A minibinder against a cold-shock domain

The starting design was a 75-residue minibinder that set two helices against a cold-shock DNA-binding domain protein from Alphaproteobacteria.

Target sequence: MKLETNRMSQGTVKWFNTQKGYGFIDPDDSGNDVFVHITAVQNSGLNGLNEGQKVTYELEEQRNGKMAAVNLEVVE

Starting design: MSPEELREMVEWMVDYARWQVEDEGADPEDEIRDARETIEEIRRREGGFSEEDVERFARYFERELRRFARRLRRD

A model of the two together, with the target as the first chain:
Amino acid sequence: MKLETNRMSQGTVKWFNTQKGYGFIDPDDSGNDVFVHITAVQNSGLNGLNEGQKVTYELEEQRNGKMAAVNLEVVE
Amino acid sequence: MSPEELREMVEWMVDYARWQVEDEGADPEDEIRDARETIEEIRRREGGFSEEDVERFARYFERELRRFARRLRRD
């Protein structure tokens, strides 16, 4: 049976500071680090992110015109 | 981490801090201190840029956030 894989981005959490409320993800493919806000993490059902966690995520344009991570899932 | 990667990260940090100041009433001086600590911590953990780069980008953050805060006071 042939399955088409949904296209989602994957990366590794570079760092995340719960007190400051944001962090950055290092994308697997290449490119610039991806900003992630604690609200997106919480909306994904997560309490926070840890350095070195592998995650899948989608990109959403923010009000500064740059892309940030949303709809995160931890990949172990 | 390269200095170019750090530059892009710091530009994001500036944008985020502006939103915190404007939307949440954050104290710009607290944001400036927190940003410097964050950049210093990144250097200790990852390396790839110098202490001079830390100072350069921390001062950049400071200038941009203070300029923004002065603009808000005019309104």
């Amino acid at each position: 049976m042939k399955l088409e894989t949904n296209r989602m981005s994957q990366g590794t959490v570079k760092w995340f500071n719960t007190q400051k409320g944001y962090g950055f993800i290092d994308p697997d493919d290449s490119g610039n680090d991806v900003f992630v806000h604690i609200t997106a993490v919480q909306n994904s059902g997560l309490n926070g992110l840890n350095e070195g966690q592998k995650v899948t995520y989608e990109l959403e344009e923010q009000r500064n015109g740059k892309m940030a991570a949303v709809n995160l899932e931890v990949v172990e | 981490m390269s200095p170019e990667e750090l530059r892009e990260m710091v530009e994001w940090m500036v944008d985020y801090a502006r939103w915190q100041v404007e939307d949440e009433g954050a104290d710009p001086e607290d944001e400036i201190r927190d940003a410097r600590e964050t950049i210093e911590e990144i250097r200790r953990r990852e390396g790839g840029f110098s202490e001079e780069d830390v100072e350069r980008f921390a001062r950049y953050f400071e200038r941009e956030l203070r300029r923004f805060a002065r603009r808000l006071r005019r309104d």

The binder's first helix lay across the target's strands, where M9, W12, M13 and Y16 covered an aromatic patch formed by target W15, Y22, F24 and F35. Its second helix approached target K14, W15, K20 and E51. All structures and outcomes described here were computed rather than measured. Each variant was made from the best design so far, called the reference, and compared with it.

The first variant combined Y16H and E46F. Y16 had touched target Y22, F35 and H37, hydrogen bonding to H37 and the K20 backbone; E46, in the second helix, had formed a salt bridge with target K14. The variant's predicted grip was tighter than before. H16 kept target Y22, F35 and the H37 bond, while F46 lay against target K14 and W15. Added nonpolar contact may have helped, though neither mutation was tested alone. Both were carried forward.

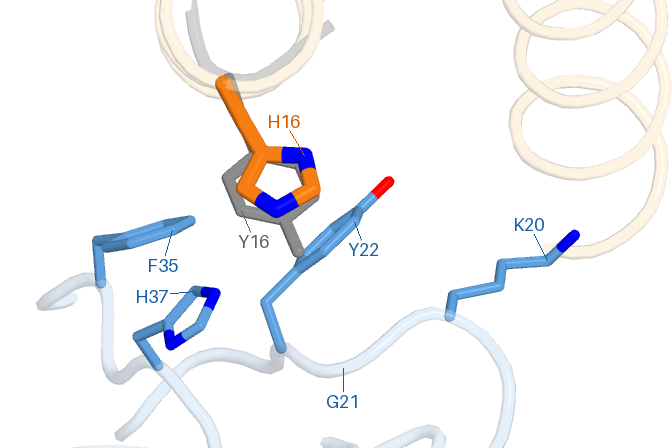
Y16H, with the old side chain gray, the new one orange, and target residues including Y22, F35 and H37 blue. Here and below, any dashes link polar atoms that lie close in one sampled model; the discussion ignores those that don't recur across predictions.

T38A changed a second-helix threonine that rested on target W15 and hydrogen bonded to target K20. The modelled interface was plausibly less stable. Alanine merely touched that lysine, suggesting that threonine's hydroxyl, its bulk or both had been useful.

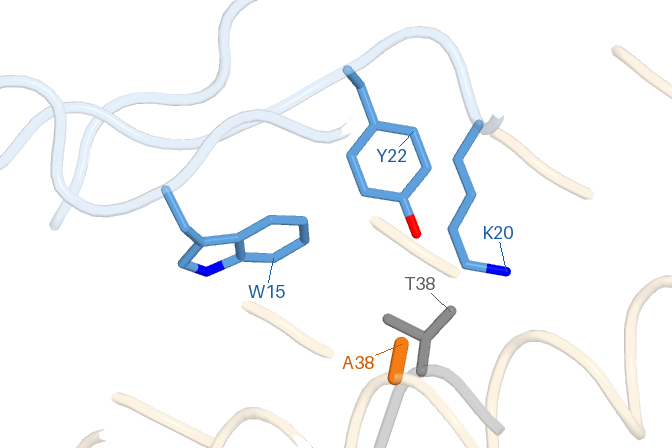
T38A beside target W15, K20 and Y22.

E5K reversed a charge early in the first helix, where glutamate had no lasting target contact. The variant was predicted to bind no differently from the reference. K5 came near the similarly charged target K14, and H16 lost its bond to target H37, both apparently tolerated. The mutation was not kept.

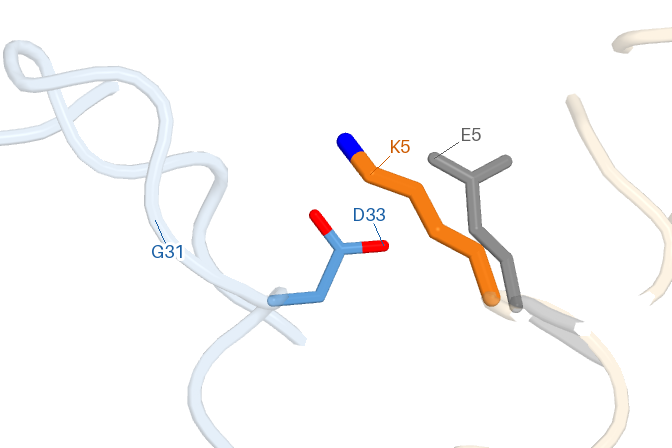
E5K with target G31 and D33.

H16T and W19Q replaced two rings in the first helix. H16 had engaged target Y22, F35 and H37, and W19 had leaned on target loop residues R63 and N64. The computed grip was far looser than before. T16 retained only target Y22, Q19 grazed target R63, and T38 lost its hydrogen bond. Although W12 gained target M67, the smaller side chains probably left too much surface uncovered.

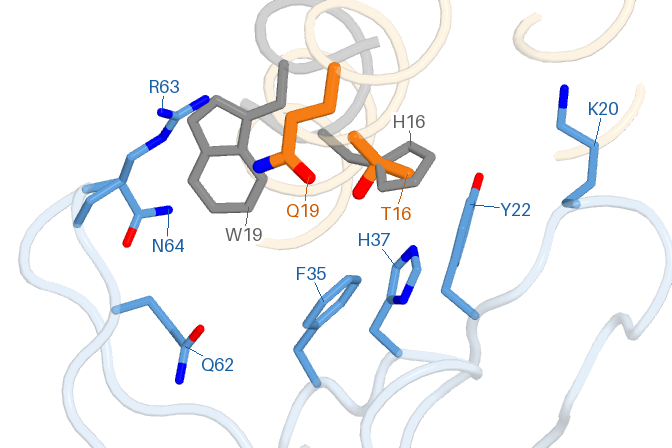
H16T and W19Q with target Y22, F35, H37, R63 and N64.

W19Y put a smaller aromatic in place of the tryptophan lying on target R63 and N64. In the prediction, the interface was plausibly less stable. Tyrosine still met target R63 and hydrogen bonded to the target's N64 backbone, but that bond seemingly could not replace the broad indole surface.

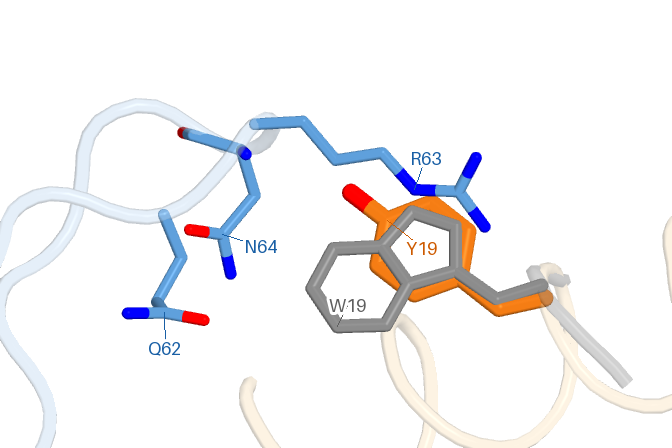
W19Y beside target Q62, R63 and N64.

E11D shortened a first-helix side chain that brushed target K66, while W19E replaced the ring against target R63 and N64. The variant was a weaker predicted binder than the reference. Both new residues only skimmed the target; W12 lost target Q62 and A68 while gaining M67, and I42 lost target W15. Poorer packing was a likely cause.

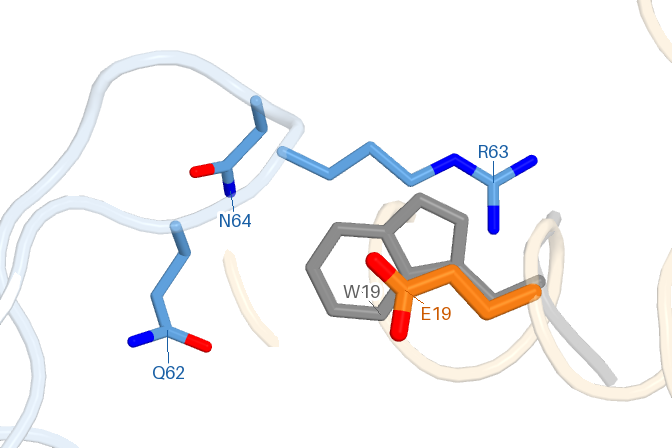
W19E beside target Q62, R63 and N64.

E8N altered a first-helix glutamate that touched and hydrogen bonded to target loop residue N32. The variant's modelled grip was tighter than before. Asparagine bonded instead to the backbone of target D33. A shorter, neutral amide may have suited the neighborhood of that acidic residue better than a carboxylate. This variant became the reference.

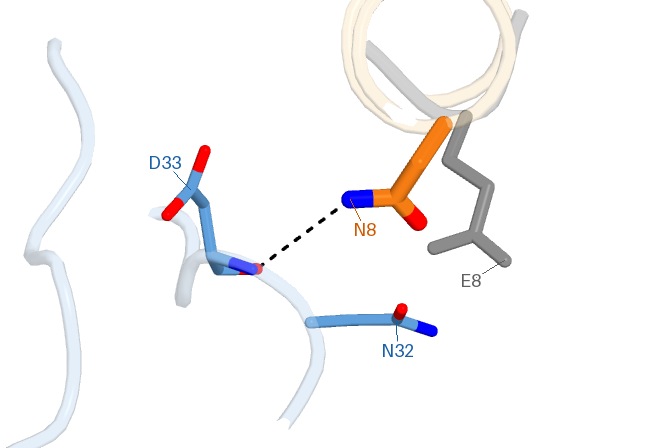
E8N with target N32 and D33.

W19E was next paired with T38S. W19 had covered target R63 and N64, and T38 had engaged target W15 and K20. The computed interface was plausibly far less stable. E19 scarcely reached target R63, and S38 touched target K20 without the hydrogen bond or the W15 contact. Losses on both helices probably added up.

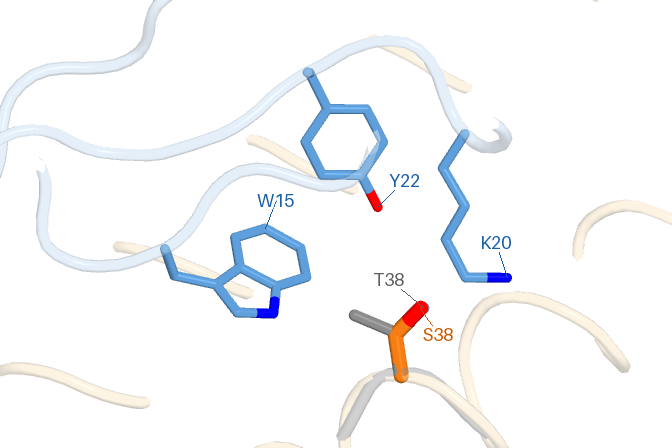
T38S beside target W15, K20 and Y22.

D15E lengthened a first-helix aspartate that hydrogen bonded to target N64 and formed a salt bridge with target K66. The variant was expected to bind more weakly than the reference. E15 still touched target N64 but made neither bond, E11 paired with target K66 instead, and W19 left the target loop for F35. Since the charge was unchanged, side-chain length appeared to matter.

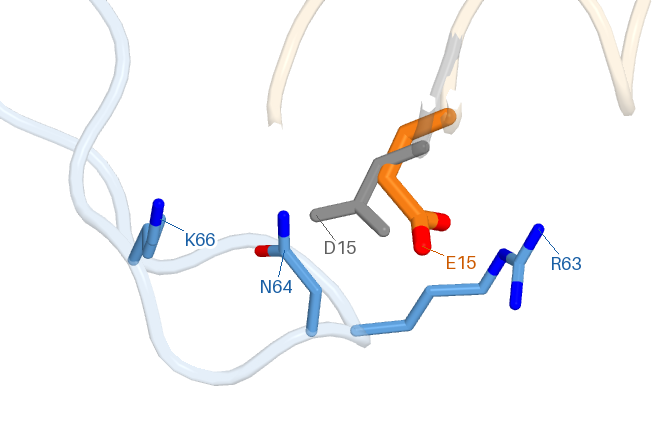
D15E with target R63, N64 and K66.

D23V replaced the aspartate late in the first helix that formed a salt bridge with target R63. The predicted grip loosened. Valine found no steady partner, D15 lost its packing against target N64, and W19 lost target R63 and N64. The salt bridge may have held that loop against the tryptophan.

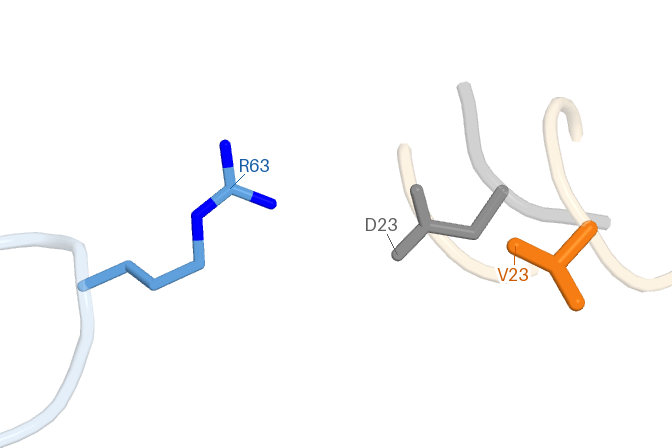
D23V beside target R63.

F49I changed a binder loop residue that had no persistent contact with the target. The modelled interface was plausibly as stable as before. Isoleucine also stayed clear, which probably explained the tolerance, although E5 and M9 gained contacts with target K14. The reference was unchanged.

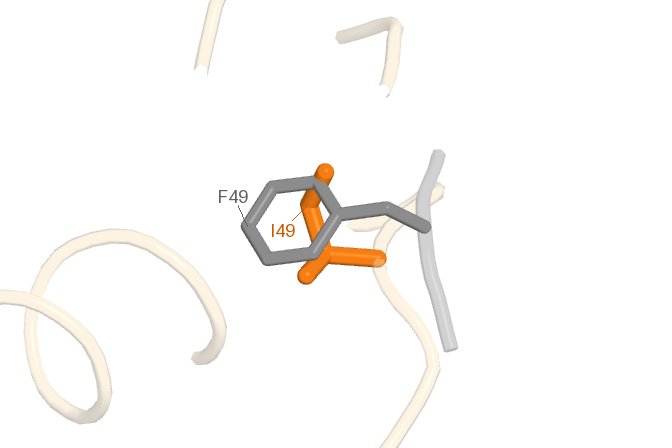
F49I, with no target residue near enough to be drawn.

D23A placed a small side chain where aspartate had paired with target R63. The variant was a weaker computed binder than the reference. The salt bridge vanished and W19 lost target N64, while M9 gained target K14 and E11 paired with target K66. Taken with valine, this pointed to the missing carboxylate more than to the replacement's shape.

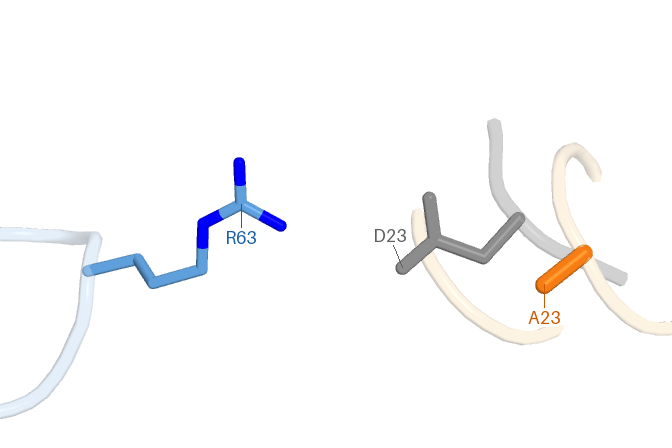
D23A beside target R63.

W19E was then combined with V21I, also in the first helix. W19 had rested on target R63 and N64, whereas V21 had no regular target partner. The expected grip was looser than before. E19 this time touched target R63 and formed a salt bridge with it, I21 stayed out of the interface, and N8 lost its bond to target D33. Charge pairing seemed a poor substitute for the ring.

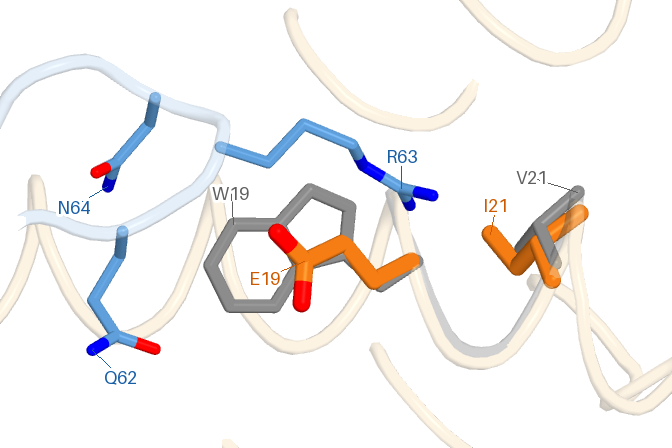
W19E and V21I with target Q62, R63 and N64.

E4R and D34A removed an acid from each helix. E4 had no settled target contact, and D34 only grazed target K20. The predicted interface was plausibly as stable as before. R4 and A34 remained just as peripheral, so these charges probably mattered little. Neither mutation was retained.

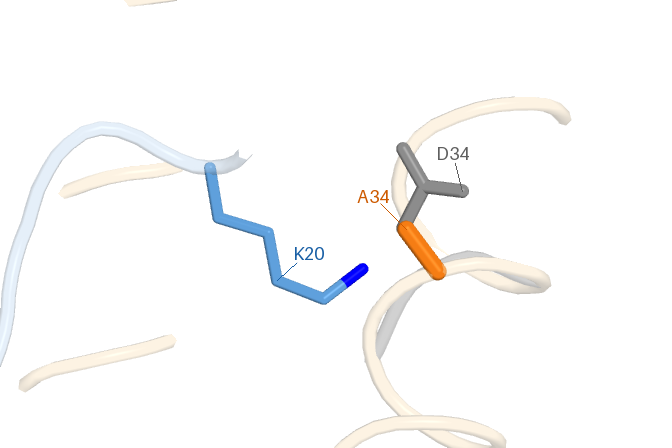
D34A beside target K20.

R45A and F46W changed neighbors in the second helix. R45 had formed a salt bridge with target E51, and F46 had lain on target K14 and W15. Predicted binding was weaker than for the reference. The bridge disappeared and W46 kept only target K14; M9 traded target W15 for K14, while E41 hydrogen bonded to target W15. Either the lost charge pair or the altered packing could have been responsible.

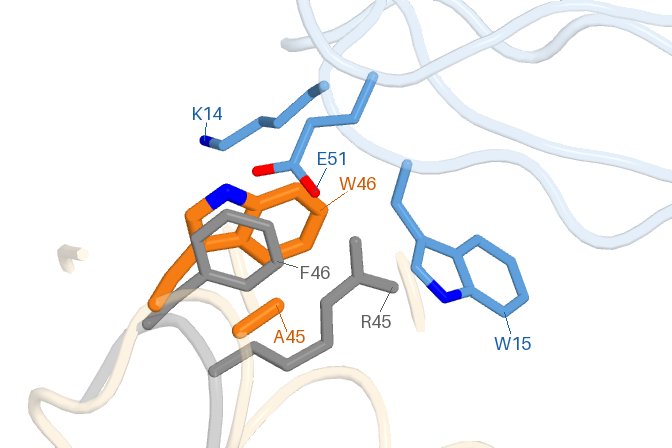
R45A and F46W with target K14, W15 and E51.

W12D and F46D exchanged two aromatics for aspartates. W12 had nestled among target F24, F35, Q62, N64, K66 and A68, and F46 had covered target K14 and W15. The computed grip was far looser than before. The binder could not be placed reliably, so its new contacts were unknown. Small charged groups presumably fitted these sites poorly, though their separate effects were unresolved.

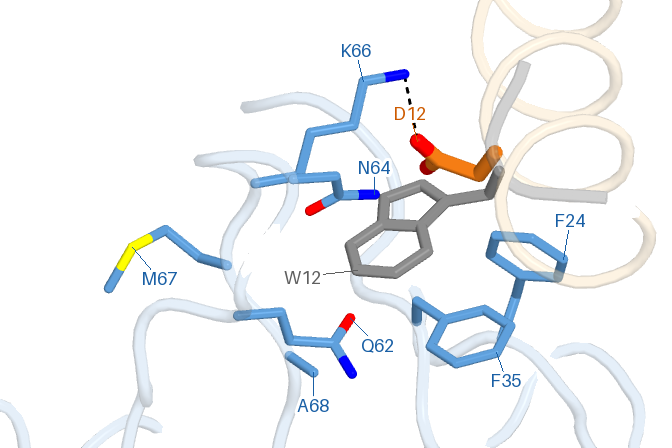
W12D among target F24, F35, Q62, N64, K66 and A68.

The best design overall carried E8N, Y16H and E46F. It had a confidently modelled interface and was predicted to bind far better than the starting design.

Final design: MSPEELRNMVEWMVDHARWQVEDEGADPEDEIRDARETIEEIRRRFGGFSEEDVERFARYFERELRRFARRLRRD

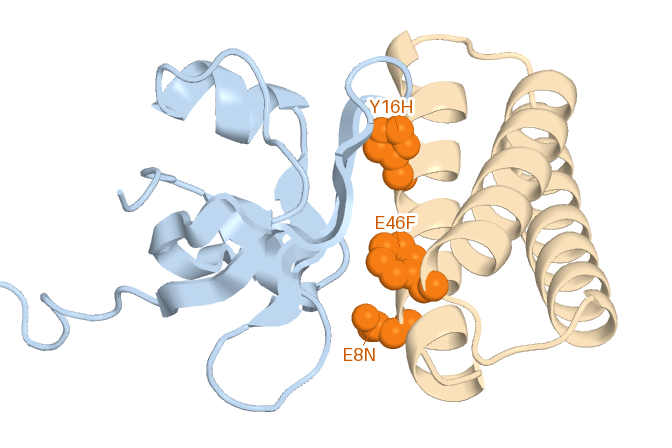
The final complex, with the target pale blue, the binder pale orange, and the side chains changed by E8N, Y16H and E46F as orange spheres.

The predictions favored a binder that covered the target's aromatic patch with nonpolar and ring-bearing side chains: M9, W12, M13 and H16 on the first helix, and I42 and F46 on the second. The evidence for these came from contacts and paired mutations. Single mutations supported a broad tryptophan at binder position 19 against the target's R63 and N64 loop, and threonine at 38 beside target W15 and K20.

Around that core, the predictions preferred well-fitted polar groups: asparagine at 8 for the target's D33 backbone, a short aspartate at 15 for target N64 and K66, aspartate at 23 for target R63, and possibly arginine at 45 for target E51. They disfavored exchanging interface rings for small polar or acidic groups, lengthening D15 and removing the charge of D23, while the peripheral changes at binder positions 4, 5, 34 and 49 offered no gain.